# Substitutions in a nanobody against a Hyphomicrobiales DUF3085 protein

Target, a DUF3085 domain-containing protein from Hyphomicrobiales: MTILQRNALEILIPGTTHVLERNGKEAYVYFGQDGTAHMLLDDGEARSGYWRLCDDGYVTDWDTGVTGDWILHHEENGIVYVGRQSGNRLRMIGVLFGNAKDLPRQAA

Starting nanobody (VHH): QLQLVESGGGLVQAGGSMRLSCAASGSISGYVMGWHRQAPGKQRELVAAIDSVDLRLDDSVKGRFTISRDNTKNTVYLQMNSLKVEDTAVYYCARYAFRSPRPAYWGQGTQVTVSS

Structure prediction before any mutation:
């Protein structure tokens, strides 16, 4: 198991949409190259905010008043988001390149 | 009408610990829940907020306070450790408006007094 560092995160995150899974449901988060972030949760809720990289993870500030503070573990069968403060785990099941022109987008 | 009832407040010496609970009369699933506090003569300020995937702690309480929730009991908790006199305030539980950073429902508050 390896924690993804900034050099890997700089390739994986900006300008991409990550597809996340928990309990059989999918969520989507788009990381805009302009520093904006947009998330569609598995219950249909949408959130907007801003994101930035850290050396070993990323942080989002959401318009709902909570923050995402995540590290990415490269495990045997894929990449898992792990909440730095919460310990919550979300399995990454897909990465879509681009600004999601063919995918659900919750941008303004 | 949703009601929020805080419990667990009281008098505690500096360096001590205290756990607050907030019981909701209805579901908290899908909502941000928060703890805010108001010291005498000051405005109410955020202490902590939590949803299903993320949480936020005010910088003044990081490393000392922990927020958690139990959706099956419709309850949110604030564990306060290493308490300081500056933590003295009325602590309010809130359920935020749907998809909003604004509290919509407030409890009556519970007094926390930290003596030196």
């Amino acid at each position: 198991m390896t924690i993804l560092q900034r050099n890997a995160l700089e390739i994986l995150i900006p300008g991409t949409t990550h597809v996340l899974e928990r309990n059989g449901k999918e969520a989507y988060v788009y990381f805009g190259q302009d520093g904006t972030a947009h998330m569609l949760l598995d219950d249909g809720e949408a959130r907007s905010g801003y994101w930035r990289l850290c050396d070993d993870g990323y942080v989002t500030d959401w318009d709902t008043g909570v923050t995402g503070d995540w590290i990415l573990h490269h495990e045997e069968n894929g990449i898992v988001y792990v909440g730095r403060q919460s310990g919550n785990r979300l399995r990454m099941i897909g990465v879509l390149f681009g600004n999601a022109k063919d995918l659900p987008r919750q941008a303004a | 009408q949703l009601q929020l009832v805080e419990s667990g407040g009281g008098l505690v010496q500096a360096g001590g610990s205290m756990r607050l609970s907030c019981a909701a009369s209805g579901s908290i699933s899908g909502y941000v829940m928060g703890w805010h506090r108001q010291a005498p003569g000051k405005q109410r300020e955020l202490v902590a907020a939590i949803d299903s995937v993320d949480l936020r702690l005010d910088d003044s309480v990081k490393g000392r306070f922990t927020i958690s929730r139990d959706n099956t009991k419709n309850t949110v908790y604030l564990q306060m450790n290493s308490l300081k006199v500056e933590d003295t305030a009325v602590y309010y539980c809130a359920r935020y408006a749907f998809r909003s950073p604004r509290p919509a429902y407030w409890g009556q508050g519970t007094q926390v007094t930290v003596s030196s």

The site consists mostly of target strands, including residues 44–48 and 65–70, with neighboring loops. In the starting binder, CDR2 supplies much of the contact: D51 forms a salt bridge with target R47, D54 hydrogen-bonds to target W62 and W70, the V53 backbone bonds to target N88, and L55 rests against target S86. V32 in CDR1 lies against target T64 and V66, and F98 in CDR3 against target E45.

Numbering is sequential along each chain and follows no antibody scheme. All structures and outcomes here are predictions, with no affinity measurements behind them. Each trial modifies the best design so far, the incumbent, and is compared with it.

## Trial 1: G30E

G30E in CDR1 ranks about level with the starting design, which remains the incumbent. Like the glycine, the glutamate only grazes target E45, so its charge finds no partner. Binder L55 gains a backbone hydrogen bond with target T67, without evident benefit.

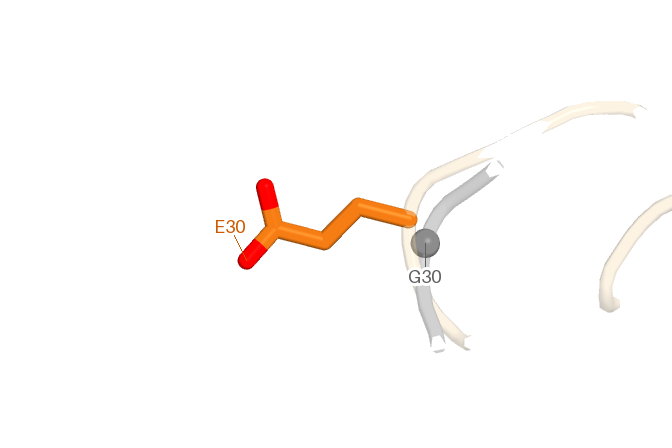
G30E, with no target residue near enough to draw; close-ups show the old side chain in gray, the new in orange and target residues in blue. Each close-up shows one of several predicted models, with close polar atoms joined by dashes; the text goes by what most predictions agree on, which may be fewer bonds.

## Trial 2: R99G

R99G in CDR3 ranks worse and is dropped. The arginine has only marginal contact with target G44, A46 and T64, yet the glycine variant cannot be placed reliably. Lost positive charge or a floppier loop could be responsible.

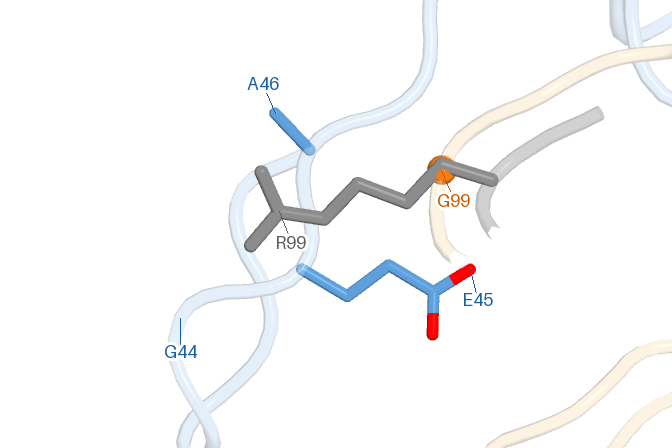
R99G beside target G44, E45 and A46.

## Trial 3: Y96R

Y96R in CDR3 is predicted to boost binding and is carried forward. Where tyrosine merely brushes target T64, arginine hydrogen-bonds to its backbone, plausibly because a long, flexible donor can reach the carbonyl.

Other changes may contribute. Binder S100 gains a backbone bond with target D63, and binder R56 meets target Q85. Binder D54 trades its bond to target W62 for one to S86 and loses contact with target V66 and T67.

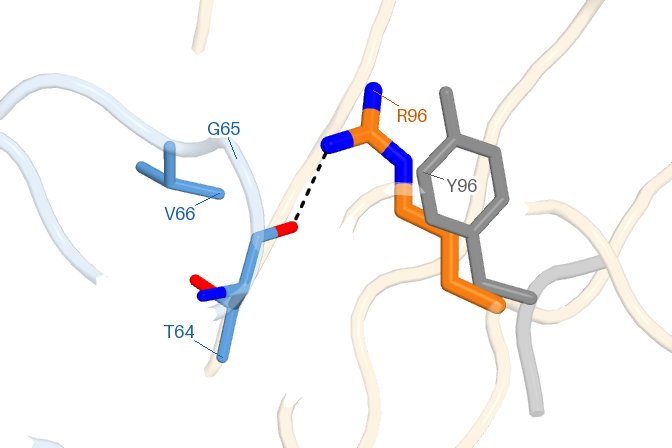
Y96R with target T64, G65 and V66.

## Trial 4: V32T

With V32T in CDR1, the design ranks higher and becomes the incumbent. Valine offers only nonpolar contact with target T64 and V66. Threonine, similar in shape but carrying a hydroxyl, stays against T64 and hydrogen-bonds to target E45 through both side chain and backbone.

The pose also shifts. Binder D51 meets target L41, S52 bonds to target D42, and D54 forms a salt bridge with target R47, while some contacts go, including the D54 bond to target S86. The gain may reflect this whole rearrangement.

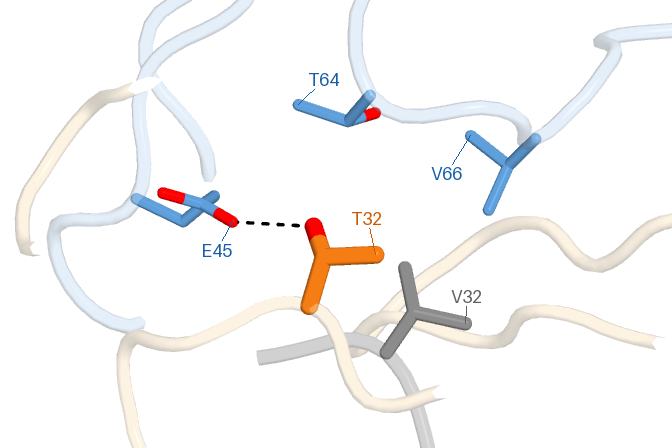
V32T with target E45, T64 and V66.

## Trial 5: R99G

On the V32T+Y96R incumbent, R99G ranks far worse. The arginine now bonds to the backbone of target G44 and lies against target A46 and A107, whereas the glycine variant has no dependable binding mode. The penalty is larger than in trial 2, perhaps because there is more to lose.

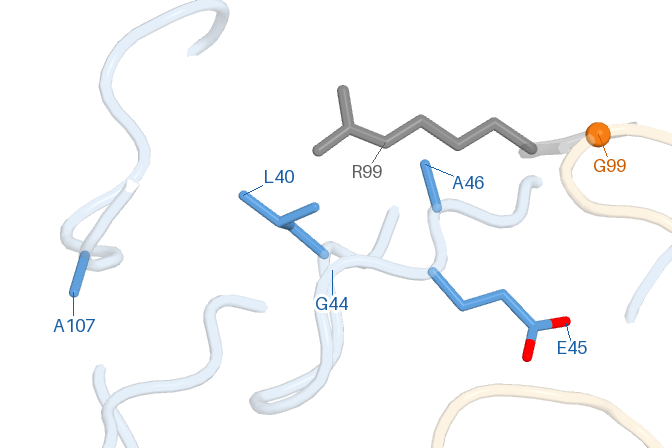
R99G among target L40, G44, E45, A46 and A107.

## Trial 6: D54M

D54M in CDR2 is predicted to diminish binding sharply. Aspartate pairs with target R47, hydrogen-bonds to target W70 and fits against target V66 and T67. Methionine has no charge and accepts hydrogen bonds poorly, which probably explains why the modelled complex becomes uncertain.

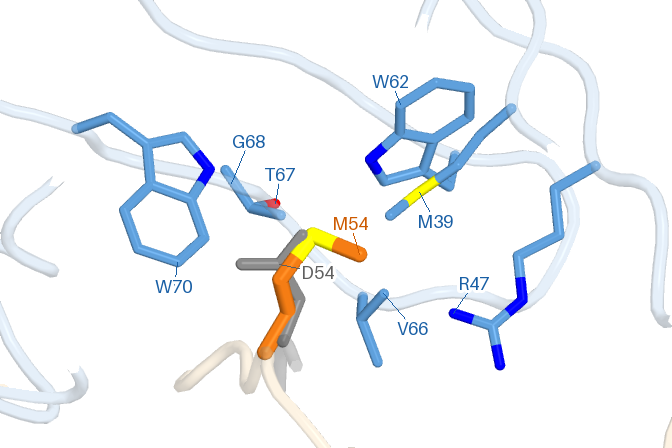
D54M with target residues including R47, W62, V66 and W70.

## Trial 7: R56H

The CDR2 substitution R56H ranks far lower. Arginine lies along target G65, V66 and T67, and with histidine no convincing arrangement emerges. A short, mostly neutral ring may be unable to cover that stretch of strand.

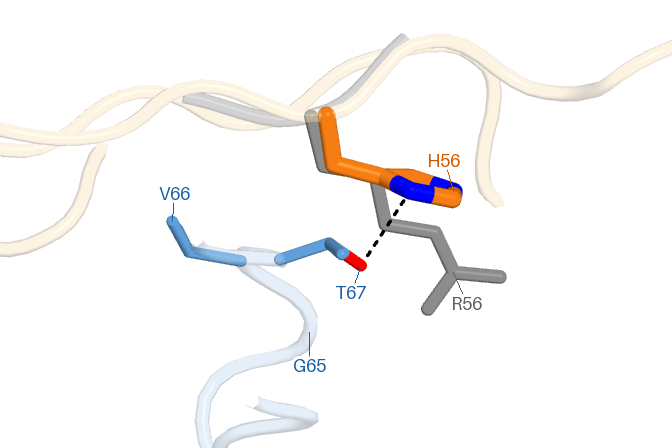
R56H alongside target G65, V66 and T67.

## Trial 8: D54F

D54F ranks far worse than the incumbent. Phenylalanine can replace neither the salt bridge to target R47 nor the hydrogen bond to target W70, and the binder's placement becomes unreliable. Despite the nearby tryptophans, this spot seems to call for a carboxylate.

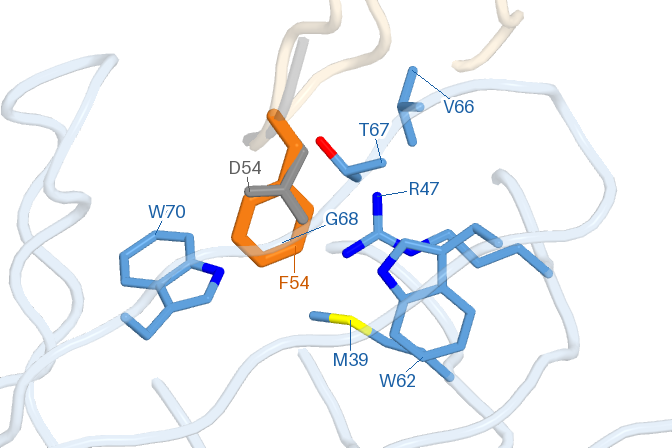
D54F laid onto the earlier design's pose, with target residues including R47, W62 and W70.

## Trial 9: F98P

F98P in CDR3 ranks better, making V32T+Y96R+F98P the incumbent. By now the phenylalanine only skims target G44, and proline has no persistent target contact, so the benefit looks indirect. Proline restricts the backbone and may help position binder R99, which gains a hydrogen bond to target S48.

In CDR2, S52 gains contact with target D43 and V53 with target W70. In exchange, D51 leaves target V66, R56 leaves target G65, and L55 loses its backbone bond with target T67.

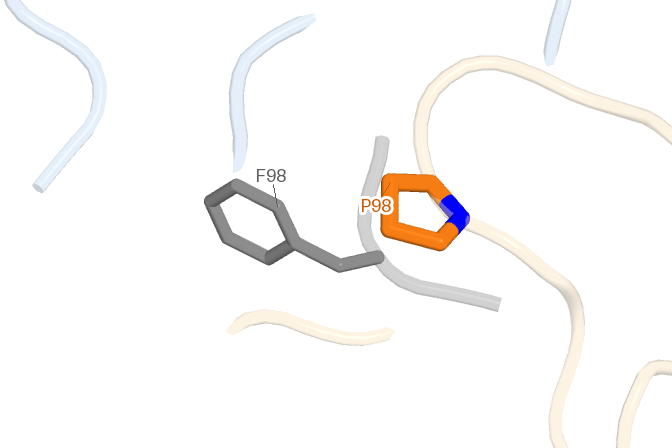
F98P with the old binder laid onto the new pose and no target residue near enough to draw.

## Trial 10: T32R

T32R is predicted to diminish binding greatly. Threonine hydrogen-bonds to target E45, while the arginine variant finds no well-defined position. Arginine near glutamate sounds attractive, but it is probably too long for a space that suits threonine.

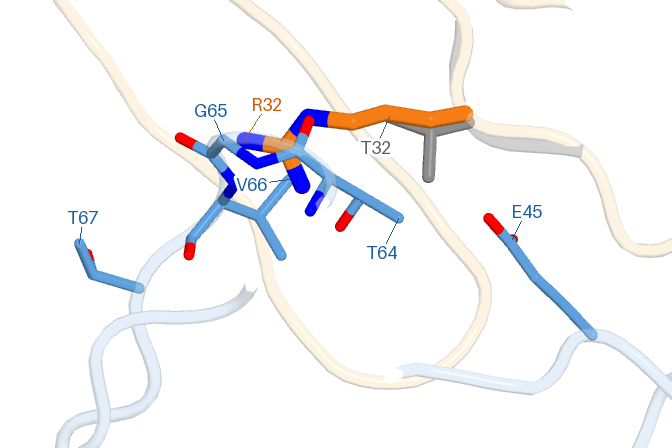
T32R laid onto the earlier design's pose, with target E45 and T64 through T67.

## Trial 11: V53Y

V53Y in CDR2 ranks much lower. Valine nestles against target W70 and L90, with its backbone bonded to target N88. Tyrosine reaches target R22, A27, M39, L41 and L90 and bonds to target D42. However, binder S52 loses its own bond to D42 and its contact with target D43, and binder D51 loses target L41. The ring appears to gain contacts at its neighbors' expense.

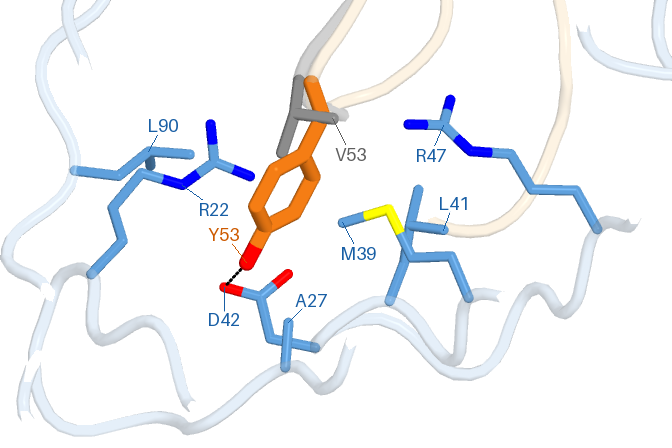
V53Y among target R22, A27, M39, L41, D42, R47 and L90.

## Trial 12: D51N

The design with D51N in CDR2 ranks far worse. Aspartate touches target L41 and forms a salt bridge with target R47, although it sits near the like charge of target E45. Asparagine removes both attraction and repulsion, and leaves no trustworthy complex. The salt bridge apparently matters more.

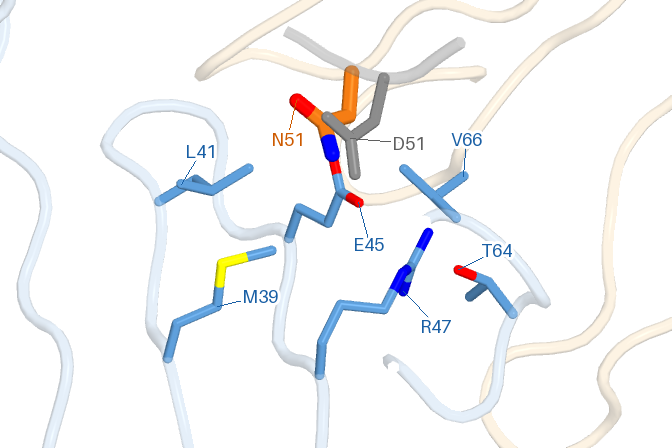
D51N with target residues including L41, E45 and R47.

## Trial 13: A49V

A49V in CDR2 is predicted to diminish binding substantially. Valine turns alanine's faint contact with target V66 into real packing, and the binder gains other contacts, including a bond from the L57 backbone to target Q85. Meanwhile, binder G30 loses its bond to target D43 and T32 its bonds to target E45. The extra bulk may pry CDR1 away.

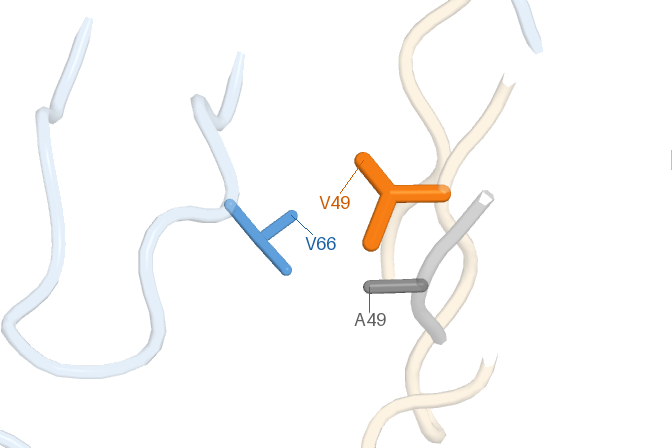
A49V next to target V66.

## Trial 14: G30M

G30M ranks far below the incumbent. Methionine keeps glycine's backbone bond to target D43 and adds contact with target G44. However, binder T32 loses its backbone bond to target E45, and binder V53 swaps target W70 for L41. These losses may contribute, though they do not clearly explain so large a drop.

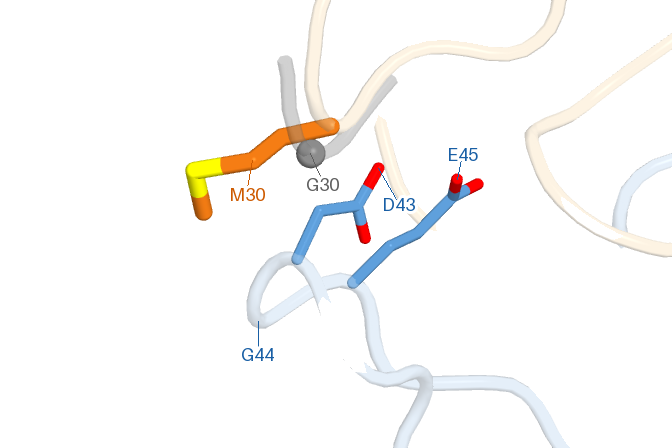
G30M beside target D43, G44 and E45.

## Trial 15: I50W

I50W in CDR2 ranks much worse. Isoleucine scarcely reaches target V66, and with tryptophan the binding geometry is unresolved. With so little direct contact to lose, a plausible cause is that the large ring disturbs CDR2 itself.

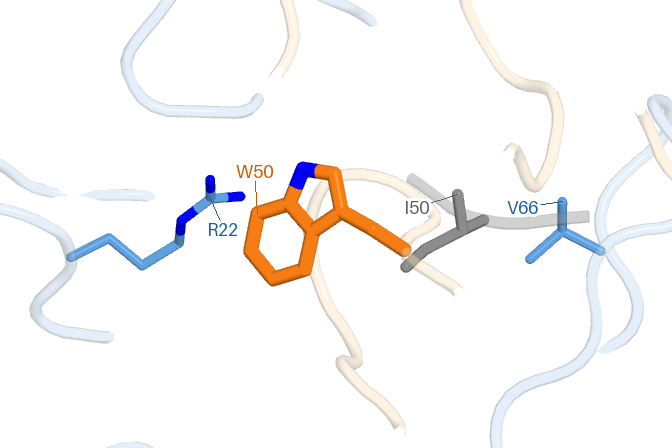
I50W with target R22 and V66.

## Trial 16: D54S

D54S is predicted to diminish binding by a wide margin. Serine makes only glancing contacts where aspartate holds target R47 and W70 through a salt bridge and a hydrogen bond. Together with methionine and phenylalanine, this suggests that the position needs aspartate's charge and reach, beyond simply being small or polar.

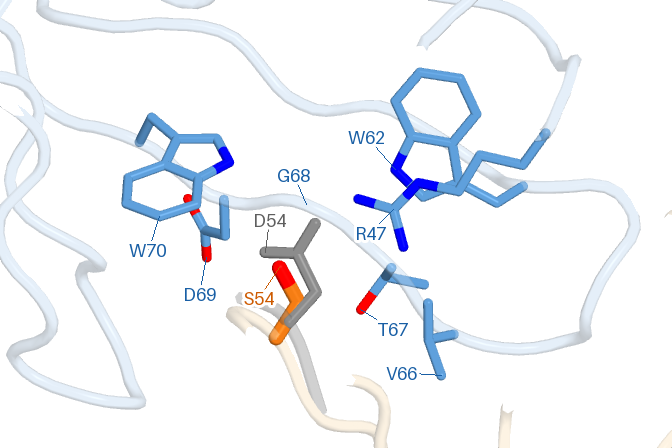
D54S with target R47, W62 and V66 through W70.

## Trial 17: I50V

I50V ranks higher and joins the incumbent. Valine is as peripheral to target V66 as isoleucine is, but binder S52 gains a hydrogen bond to target R22, and binder S52 and V53 both settle against target L41. Trimming one carbon may let CDR2 sit closer, which would also fit the poor result with tryptophan.

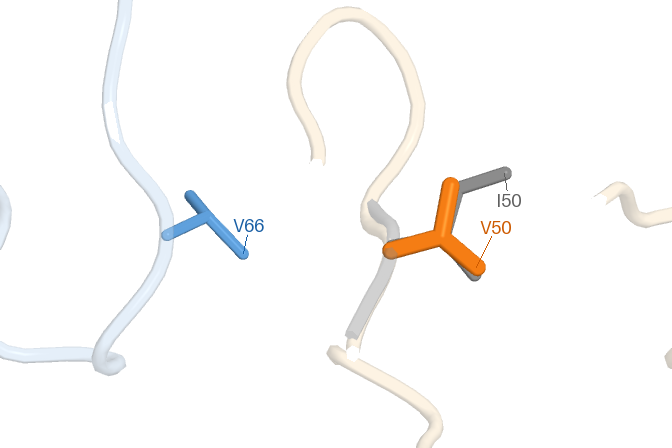
I50V next to target V66.

## Trial 18: R99T

R99T ranks far lower and is not kept. Arginine now lies against target A46, R47 and P104, bonds to target S48 and forms a salt bridge with target D63. Threonine, short and neutral, holds no lasting contact. The recent CDR2 gains at target R22 and L41 vanish too, and new contacts at target T64 and V66 apparently cannot compensate.

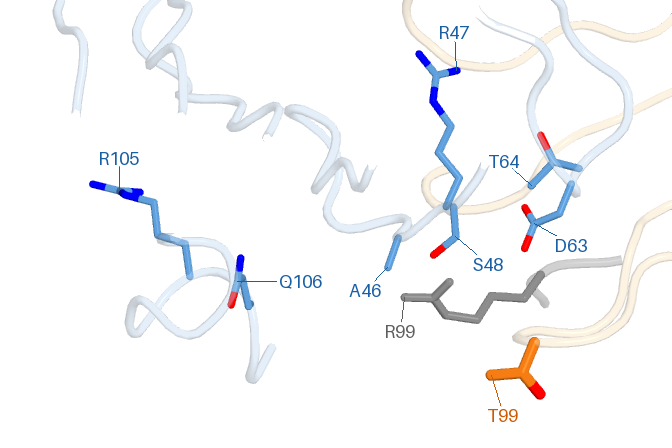
R99T with target residues including A46, R47, S48 and D63.

## The final design and what this target favors

The best design overall is V32T+I50V+Y96R+F98P, which ranks far better than the start and has a confidently predicted interface.

Final nanobody: QLQLVESGGGLVQAGGSMRLSCAASGSISGYTMGWHRQAPGKQRELVAAVDSVDLRLDDSVKGRFTISRDNTKNTVYLQMNSLKVEDTAVYYCARRAPRSPRPAYWGQGTQVTVSS

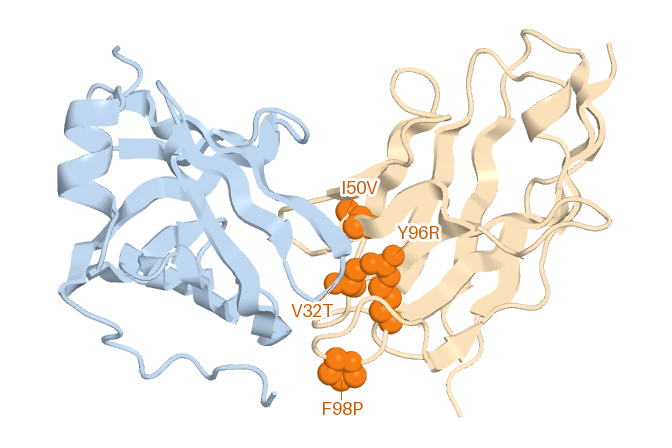
The final complex, with the target in pale blue, the binder in pale orange and the side chains that differ from the start as orange spheres.

The predictions favor a binder anchored by CDR2, with aspartates at 51 and 54 both pairing with target R47, and D54 also bonding to target W62 and W70. Between them, a small polar S52 bonds to target R22 and D42, and a compact hydrophobic V53 fits against target L41, W70 and L90. Binder L55 and R56 hold the target backbone at T67 and G65.

In CDR1, the favored residues are small: G30 bonds through its backbone to target D43, and T32 offers a hydroxyl to target E45. CDR3 does best with long, positive side chains, R96 for the backbone of target T64 and R99 for target S48 and D63. Binder V50 and P98 seem to help by shaping their loops.

The predictions argue against neutralizing binder D51 or D54, replacing R56 or R99 with shorter residues, and adding bulk at 32, 49, 50 or 53. At binder position 30, glutamate is tolerated but methionine is not. Extra packing tends to be a poor trade here when it costs existing hydrogen bonds to target D42, D43 or E45.